Fitting a helical minibinder to a Brevibacillus cell wall hydrolase

A surface that mixes acidic side chains, aromatic rings and exposed loop backbone poses a chemical problem: a binder must cover the nonpolar patches while replacing the water it strips from polar groups. This site on a Brevibacillus cell wall hydrolase is such a surface, and a 77-residue minibinder meets it with two helices. All structures and binding outcomes here come from computation, and none has been measured.

Target sequence: MAYPYGEPLENYDELEGRDSVDLLARIIYAEASTESKEGKRGVAFVIQNRKELVRNKAPHHKEFGKKATFESVILHPGQFNGAESDQMLKPVLKSKAWKDSLDIAQNLSDQDNPIGTCLWFNGVKVFQKNTTSNEKYYTGWGGKAKIVEREDIGDHVFFRVEGYSVTK

Starting binder: SVESQRMVLLRSRHQFFGVPSRHDQAVRDFLGSEPGSPEGRRRLSRARFVLKRLRGQYAIMLKDMRELAAEEARAAQ

The predicted pose of the binder on its target:
Amino acid sequence: MAYPYGEPLENYDELEGRDSVDLLARIIYAEASTESKEGKRGVAFVIQNRKELVRNKAPHHKEFGKKATFESVILHPGQFNGAESDQMLKPVLKSKAWKDSLDIAQNLSDQDNPIGTCLWFNGVKVFQKNTTSNEKYYTGWGGKAKIVEREDIGDHVFFRVEGYSVTK
Amino acid sequence: SVESQRMVLLRSRHQFFGVPSRHDQAVRDFLGSEPGSPEGRRRLSRARFVLKRLRGQYAIMLKDMRELAAEEARAAQ
């Protein structure tokens, strides 16, 4: 049975096996509902970049998913806490936030990628707490990881650390 | 490399760290809802979902620990 995009769900088990466009739209909405359309594209392209990294079997690809599918990347344990949110199950279908999220998800190949090859994002305040004073090293995981790519969009900082590449 | 694998483990440890408390909160939210209500059923579903993710993240962390041990053994050869 095909489900309409964004149909209200009552059970998180319904996220498994769901259409890729539906899942992508829901997680963009859950993670970036208050961000601009450009910020929503940023979240979408983190997921796309991770999917491509998994597809290429690039170094450490198993951290992001078991398969190069949107479902595997979005639902991989520990990656997107938004998957646990109310918004994931029950997006407000008439909202501009949902419409923009769905447009991005349906038309991803036609969207401009505003974050290059970034693989993570934090809220600006979290990022500030989780970097060295010169903002060259990310410290949020414990230790220091050199930041090699960064794009700030709205209330998010998108980044990638040394040792991770979409290709290789 | 050993250094690369150590960073992998640090990230999986970090991702695991908060999951037990999120599960605890999800169970408390469920128990605070009206018995038999639609909201109660959804909250229970969330508690089960977070528990599933806890199991998954724990398994990932164990795998990362085993891979670090393997890298260290190779470096010692």

Every replacement is in the binder and is made on the current lead, initially the starting design.

The first design is Lys52Leu + Lys63Ala. Lys52 forms a salt bridge with the target's Glu16, while Lys63 has no steady partner. The modelled interaction gets much weaker, and no reliable pose emerges. Leucine cannot pair with a carboxylate, which is the likelier cause.

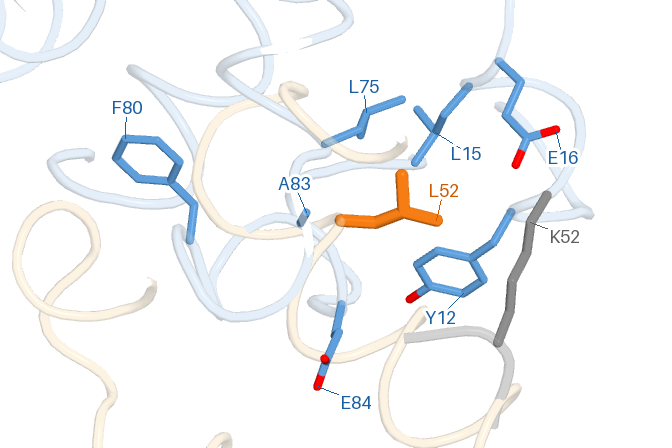
Lys52Leu overlaid on the earlier pose near target Glu16 and Leu15, with the old side chain gray, the new one orange and target residues blue. Throughout, dashed lines are the polar contacts of just the one model drawn; the text follows the consensus of the predictions, so the two can differ.

Next comes Arg11Leu + Arg53Lys + Ile60Ala. Arg11 pairs with the target's Glu63 and lies against Trp141 and Tyr164. Arg53 bonds to target Glu84 and the Phe80 backbone, and Ile60 rests on target Pro77. This design ranks far worse and cannot be placed with confidence. Arginine's broad guanidinium group can serve several partners at once, which leucine cannot do and lysine does less well.

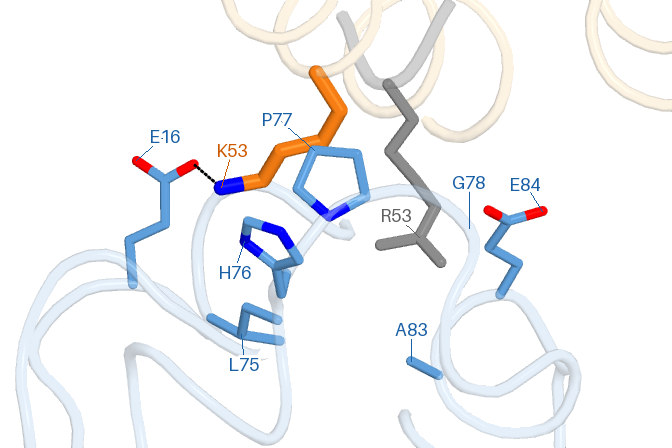
Arg53Lys near target Leu75, Pro77 and Glu84.

Arg22Lys + Arg46Tyr + Ile60Leu alters the partners of target Asn81 and Glu84 (Arg22), Tyr12, Glu84 and Asp86 (Arg46), and Pro77 (Ile60). Predicted binding is greatly impaired, leaving the pose uncertain. Less positive charge beside an acidic patch may contribute, though the replacements cannot be separated.

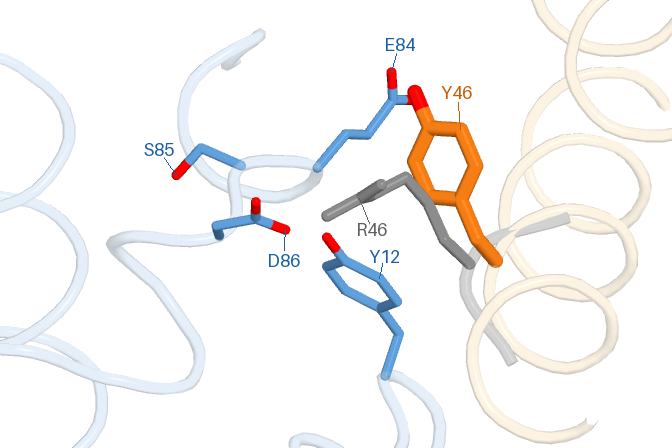
Arg46Tyr near target Tyr12, Glu84 and Asp86.

In Gln15Tyr + Phe49Ile + Lys63Tyr, the outgoing glutamine hydrogen-bonds to target Gln79, the phenylalanine covers target Tyr12, Ala83 and Glu84, and the lysine is free. Affinity is expected to fall sharply, and there is no dependable pose. Tyrosine may crowd the loop at position 15, or isoleucine may cover less than the ring.

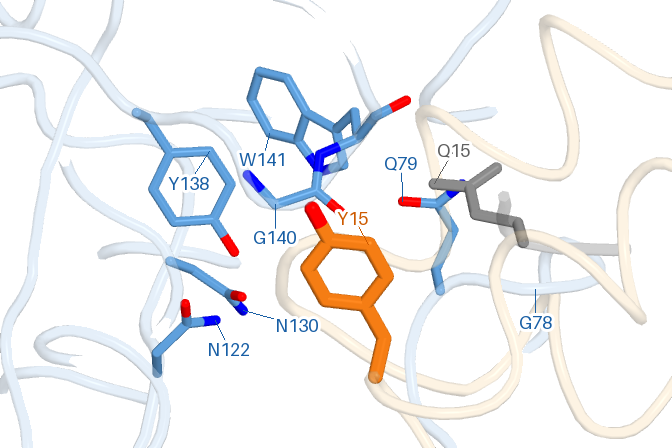
Gln15Tyr overlaid on the earlier pose near target Gly78, Gln79 and Trp141.

Met7Ile + Gln57Trp follows. Met7 grazes the target around Gly142, while Gln57 touches target Pro77 and hydrogen-bonds to the Gly78 backbone. The design ranks far worse. Ile7 brushes target Tyr164, and Trp57 keeps the proline contact without the hydrogen bond, so the ring may be a poor substitute for an amide here.

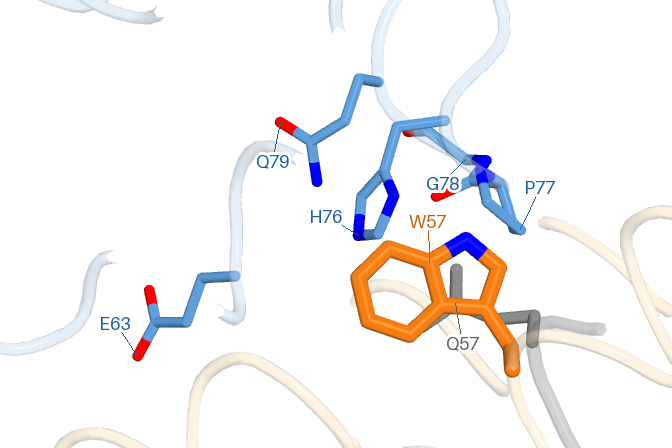
Gln57Trp near target Pro77, Gly78 and Gln79.

Gln15Asn + Arg42Ile changes the glutamine beside target Gly78 and Gln79, and an arginine that pairs with target Asp86 and leans on Leu89 and Lys90. The design is predicted to bind more tightly and becomes the current lead. Asn15 stays against Gly78, while Ile42 packs against target Glu10. The lost polar bonds appear dispensable, perhaps because exposed ones gain little over bonding to water.

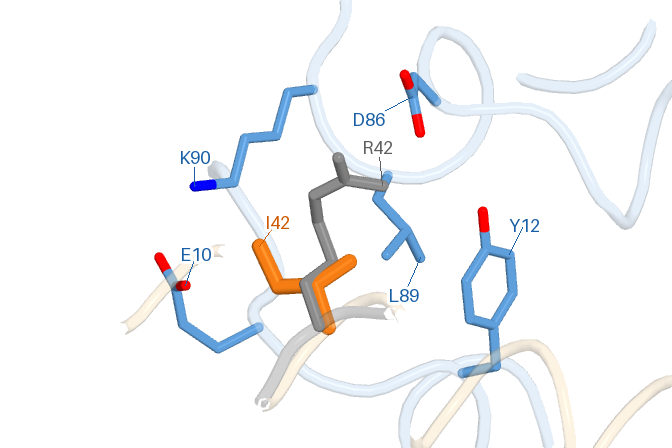
Arg42Ile among target Glu10, Asp86, Leu89 and Lys90.

Arg46Ala + Arg53Met is built on this lead, where Arg46 lies against target Tyr12 and Arg53 binds target Glu84 and the Leu75 and Phe80 backbones. The modelled interaction weakens greatly, with no trustworthy pose. Methionine offers length but neither charge nor hydrogen-bond donors, and alanine probably leaves Tyr12 less covered.

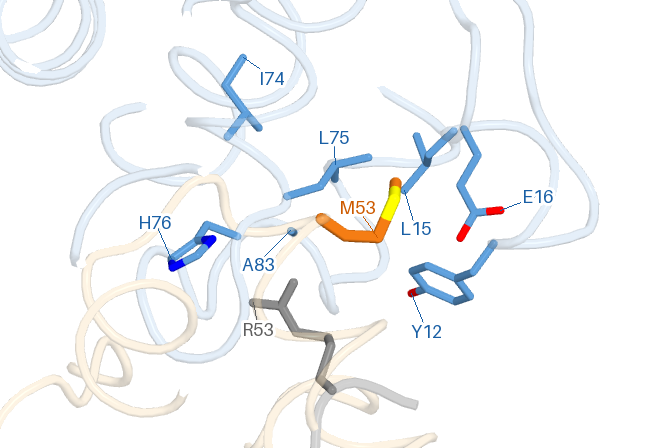
Arg53Met overlaid on the earlier pose near target Leu75, His76 and Ala83.

Phe49Ser + Val50Ala shrinks the ring over target Tyr12, Ala83 and Glu84, along with the valine against Glu84. Much weaker binding is predicted. Ser49 finds hydrogen bonds to target Asn11 and Asp13, but Ala50 loses contact, and the binder's Ser45 and Arg46 lose contacts too. New polar bonds apparently do not repay the missing packing.

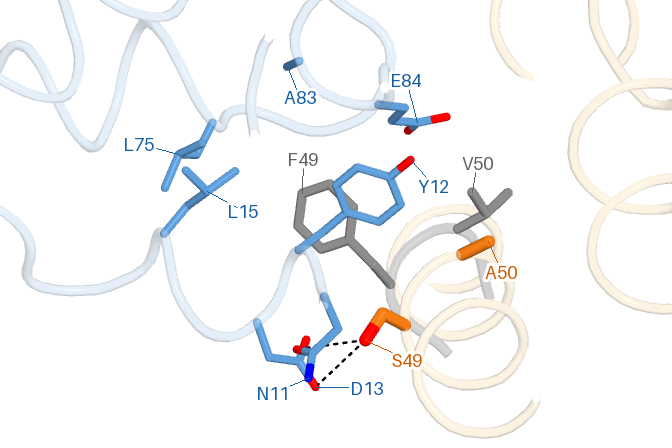
Phe49Ser and Val50Ala near target Asn11, Tyr12, Asp13 and Glu84.

Asn15Gln + Ser45Gln lengthens the asparagine on target Gly78 and the serine bonded to target Asn11 and the Tyr12 backbone. It ranks far worse and has no settled pose. The starting design accommodates Gln15, so crowding at position 45 is the stronger suspect.

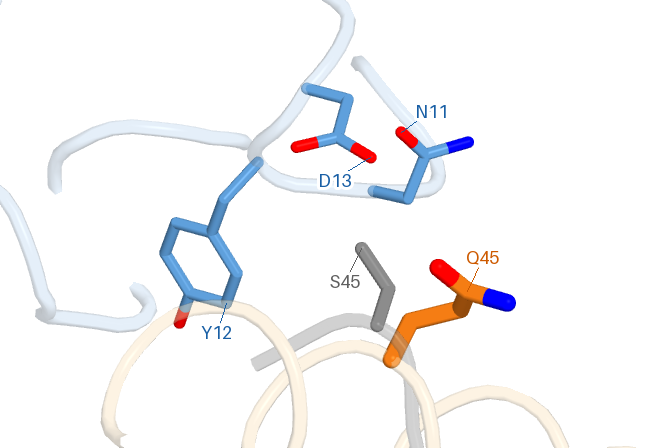
Ser45Gln beside target Asn11, Tyr12 and Asp13.

With Ser4Glu + Arg11Lys + Arg22Glu, the residues replaced are a serine skimming target His60, the arginine at target Glu63, Trp141 and Tyr164, and the arginine at target Asn81 and Glu84. This is expected to reduce affinity. Glu4 stays peripheral, and Lys11 keeps the old partners while adding target Trp120. Glu22 loses its contacts, plausibly repelled by Glu84.

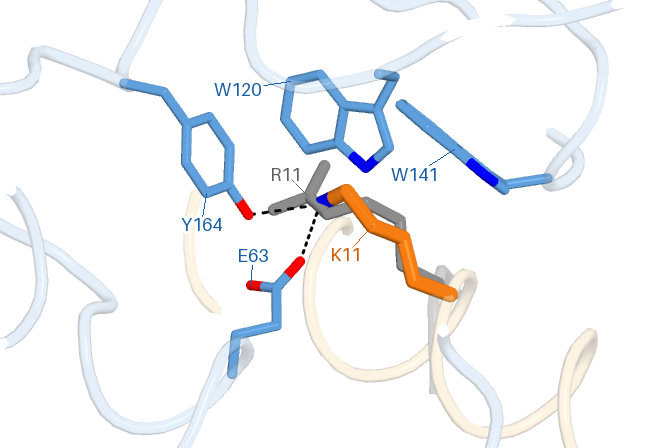
Arg11Lys among target Glu63, Trp120, Trp141 and Tyr164.

Asn15Gln + Phe49Ala again alters the neighbor of target Gly78, together with the ring covering target Tyr12, Ala83 and Glu84. The modelled interaction gets far weaker, and its geometry is unresolved. A methyl group probably leaves a gap where the ring sat.

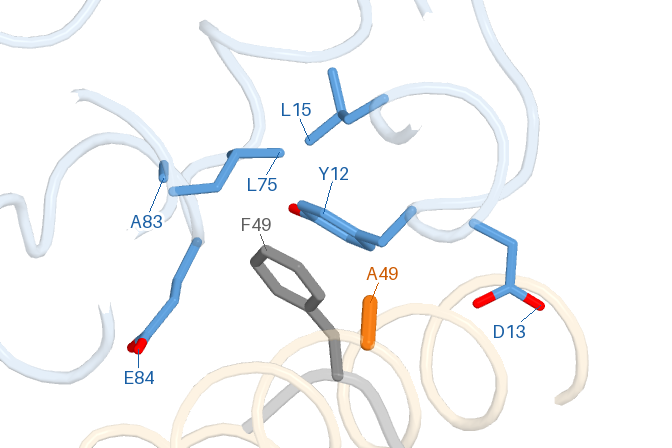
Phe49Ala overlaid on the earlier pose near target Tyr12, Ala83 and Glu84.

Asn15Asp + Arg22Lys changes the binder's contacts with target Gly78 and with target Asn81 and Glu84, respectively. The ranking is far worse. Yet Asp15 hydrogen-bonds to target Gln79 and Lys22 keeps both partners, so the contacts do not explain the loss. Partly burying the new carboxylate might be costly.

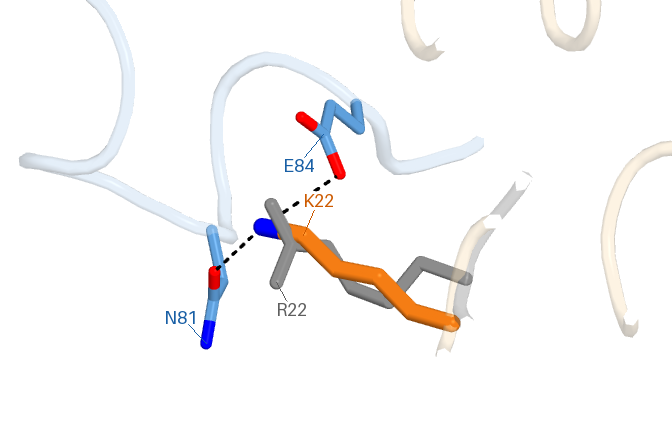
Arg22Lys beside target Asn81 and Glu84.

Leu10Ala + Gly56Glu replaces residues that only skim target Trp141 and Pro77, respectively. Predicted binding is essentially unchanged, and the current lead stays. Ala10 now packs against Trp141 and Glu56 against Pro77, while binder Phe49 and Ile60 slip from target Ala83 and His76. These gains and losses may cancel.

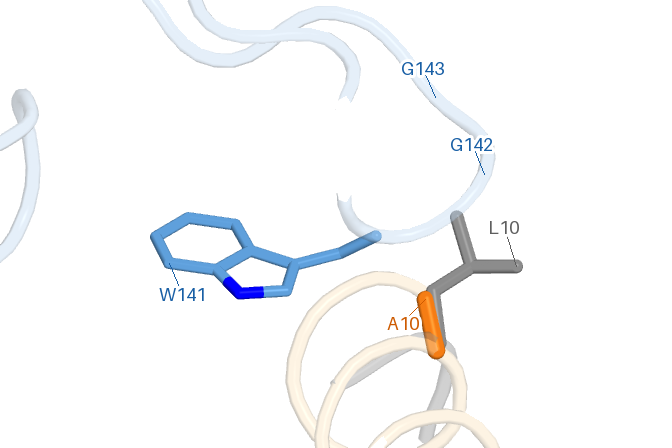
Leu10Ala near target Trp141, Gly142 and Gly143.

In Ile42Ala + Arg48Gln, the isoleucine starts against target Glu10 and the arginine at the fringe of target Asn11 and Asp13. The design is predicted to bind much more weakly. Ala42 hardly reaches Glu10, and Gln48 has no steady partner. Both lost bulk and lost charge near acidic residues could matter.

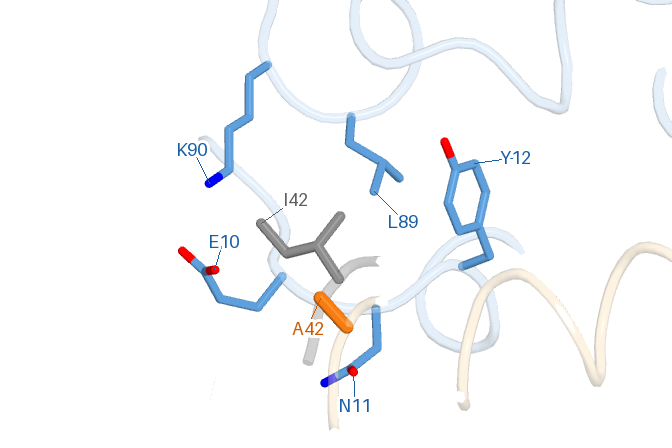
Ile42Ala near target Glu10, Asn11 and Tyr12.

Arg22Thr + Ser45Tyr + Phe49Trp exchanges the partners of target Asn81 and Glu84 (Arg22), Asn11 and Tyr12 (Ser45), and Tyr12, Ala83 and Glu84 (Phe49). A large drop in affinity is expected, and no convincing pose appears. Threonine cannot form the salt bridge, and the bigger rings may collide with the target.

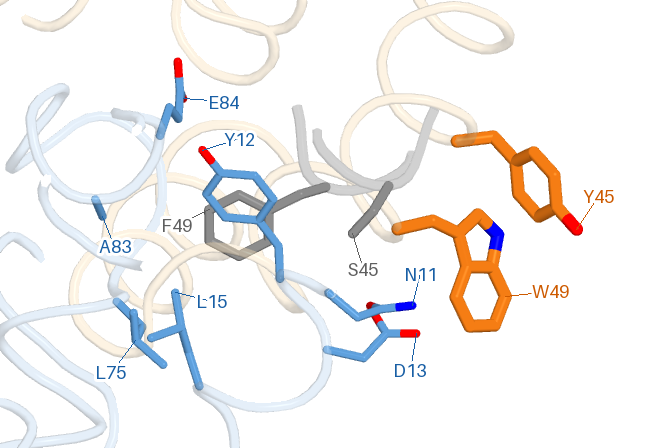
Phe49Trp and Ser45Tyr overlaid on the earlier pose near target Asn11, Tyr12 and Glu84.

Val19Ile + Lys63Arg changes residues with no steady target contact. The modelled interaction gets stronger, making this the current lead. Ile19 just reaches target Gly78, and Arg63 packs against target Lys62 and hydrogen-bonds to its backbone. Binder Arg11 also gains target Trp120, while Gln57 leaves target Pro77. Extra reach at the rim probably helps, though neither replacement is tested alone.

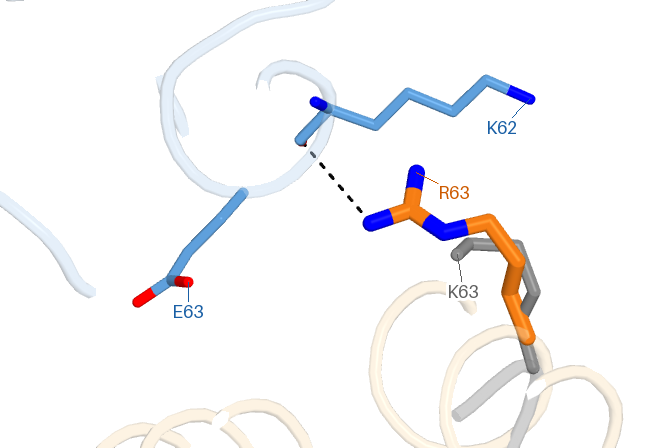
Lys63Arg beside target Lys62 and Glu63.

Arg11Val + Arg63Phe replaces the arginine among target Glu63, Trp120, Trp141 and Tyr164, and the one on target Lys62. It ranks far worse, with no credible pose. Neither new side chain can donate a hydrogen bond, and valine is probably too short to span the aromatic cluster.

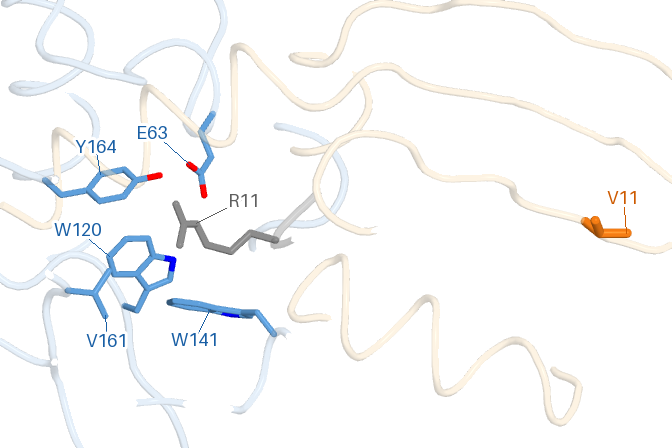
Arg11Val overlaid on the earlier pose near target Glu63, Trp120, Trp141 and Tyr164.

In Pro20Ala + Ile42Leu + Ala73Glu, only the isoleucine holds a target contact, with Glu10. The combination is predicted to improve binding and becomes the current lead. Leu42 reaches both Glu10 and target Tyr12, and binder Ile19 settles on target Pro77 and Gly78. Ala20 and Glu73 stay off the interface, but removing a proline may steady the first helix, so leucine cannot take sole credit.

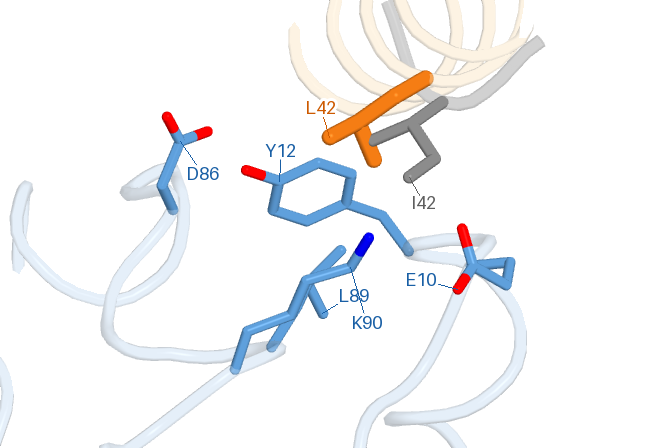
Ile42Leu near target Glu10, Tyr12 and Leu89.

That design is the best overall, ranking far better than the start with a confidently predicted interface. It carries Gln15Asn + Val19Ile + Pro20Ala + Arg42Leu + Lys63Arg + Ala73Glu.

Final binder: SVESQRMVLLRSRHNFFGIASRHDQAVRDFLGSEPGSPEGRLRLSRARFVLKRLRGQYAIMLRDMRELAAEEERAAQ

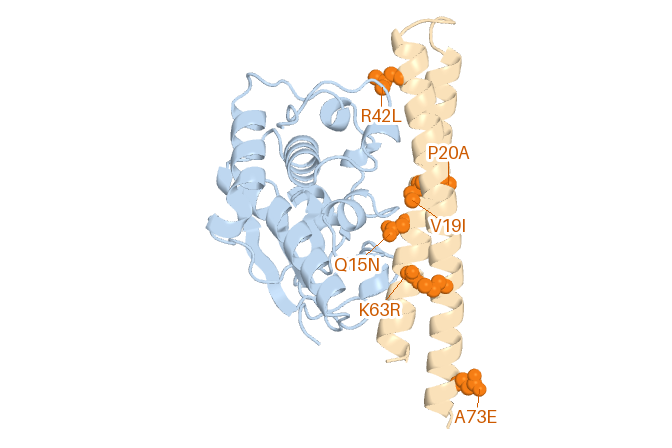
The final complex, with the target pale blue, the binder pale orange and side chains that differ from the start as orange spheres.

The predictions favor positive side chains facing the target's acids: binder Arg22 and Arg53 at Glu84, Arg46 at Asp86, Lys52 at Glu16, and Arg11 at Glu63 and its aromatic neighbors. Near target Tyr12 they favor phenylalanine at binder position 49, a small serine at 45 and a sizeable aliphatic residue at 42, with Val50 against target Glu84. At the rim, binder Asn15, Ile19 and Ile60 suit the target's Pro77 and Gly78 loop, and Arg63 suits the backbone of target Lys62.

They disfavor nonpolar residues at binder positions 11, 52 and 53, acids at 15 or 22, enlarging 45, resizing 49 and tryptophan at 57. Because every design combines replacements, these preferences are inferences, best supported where several variants agree.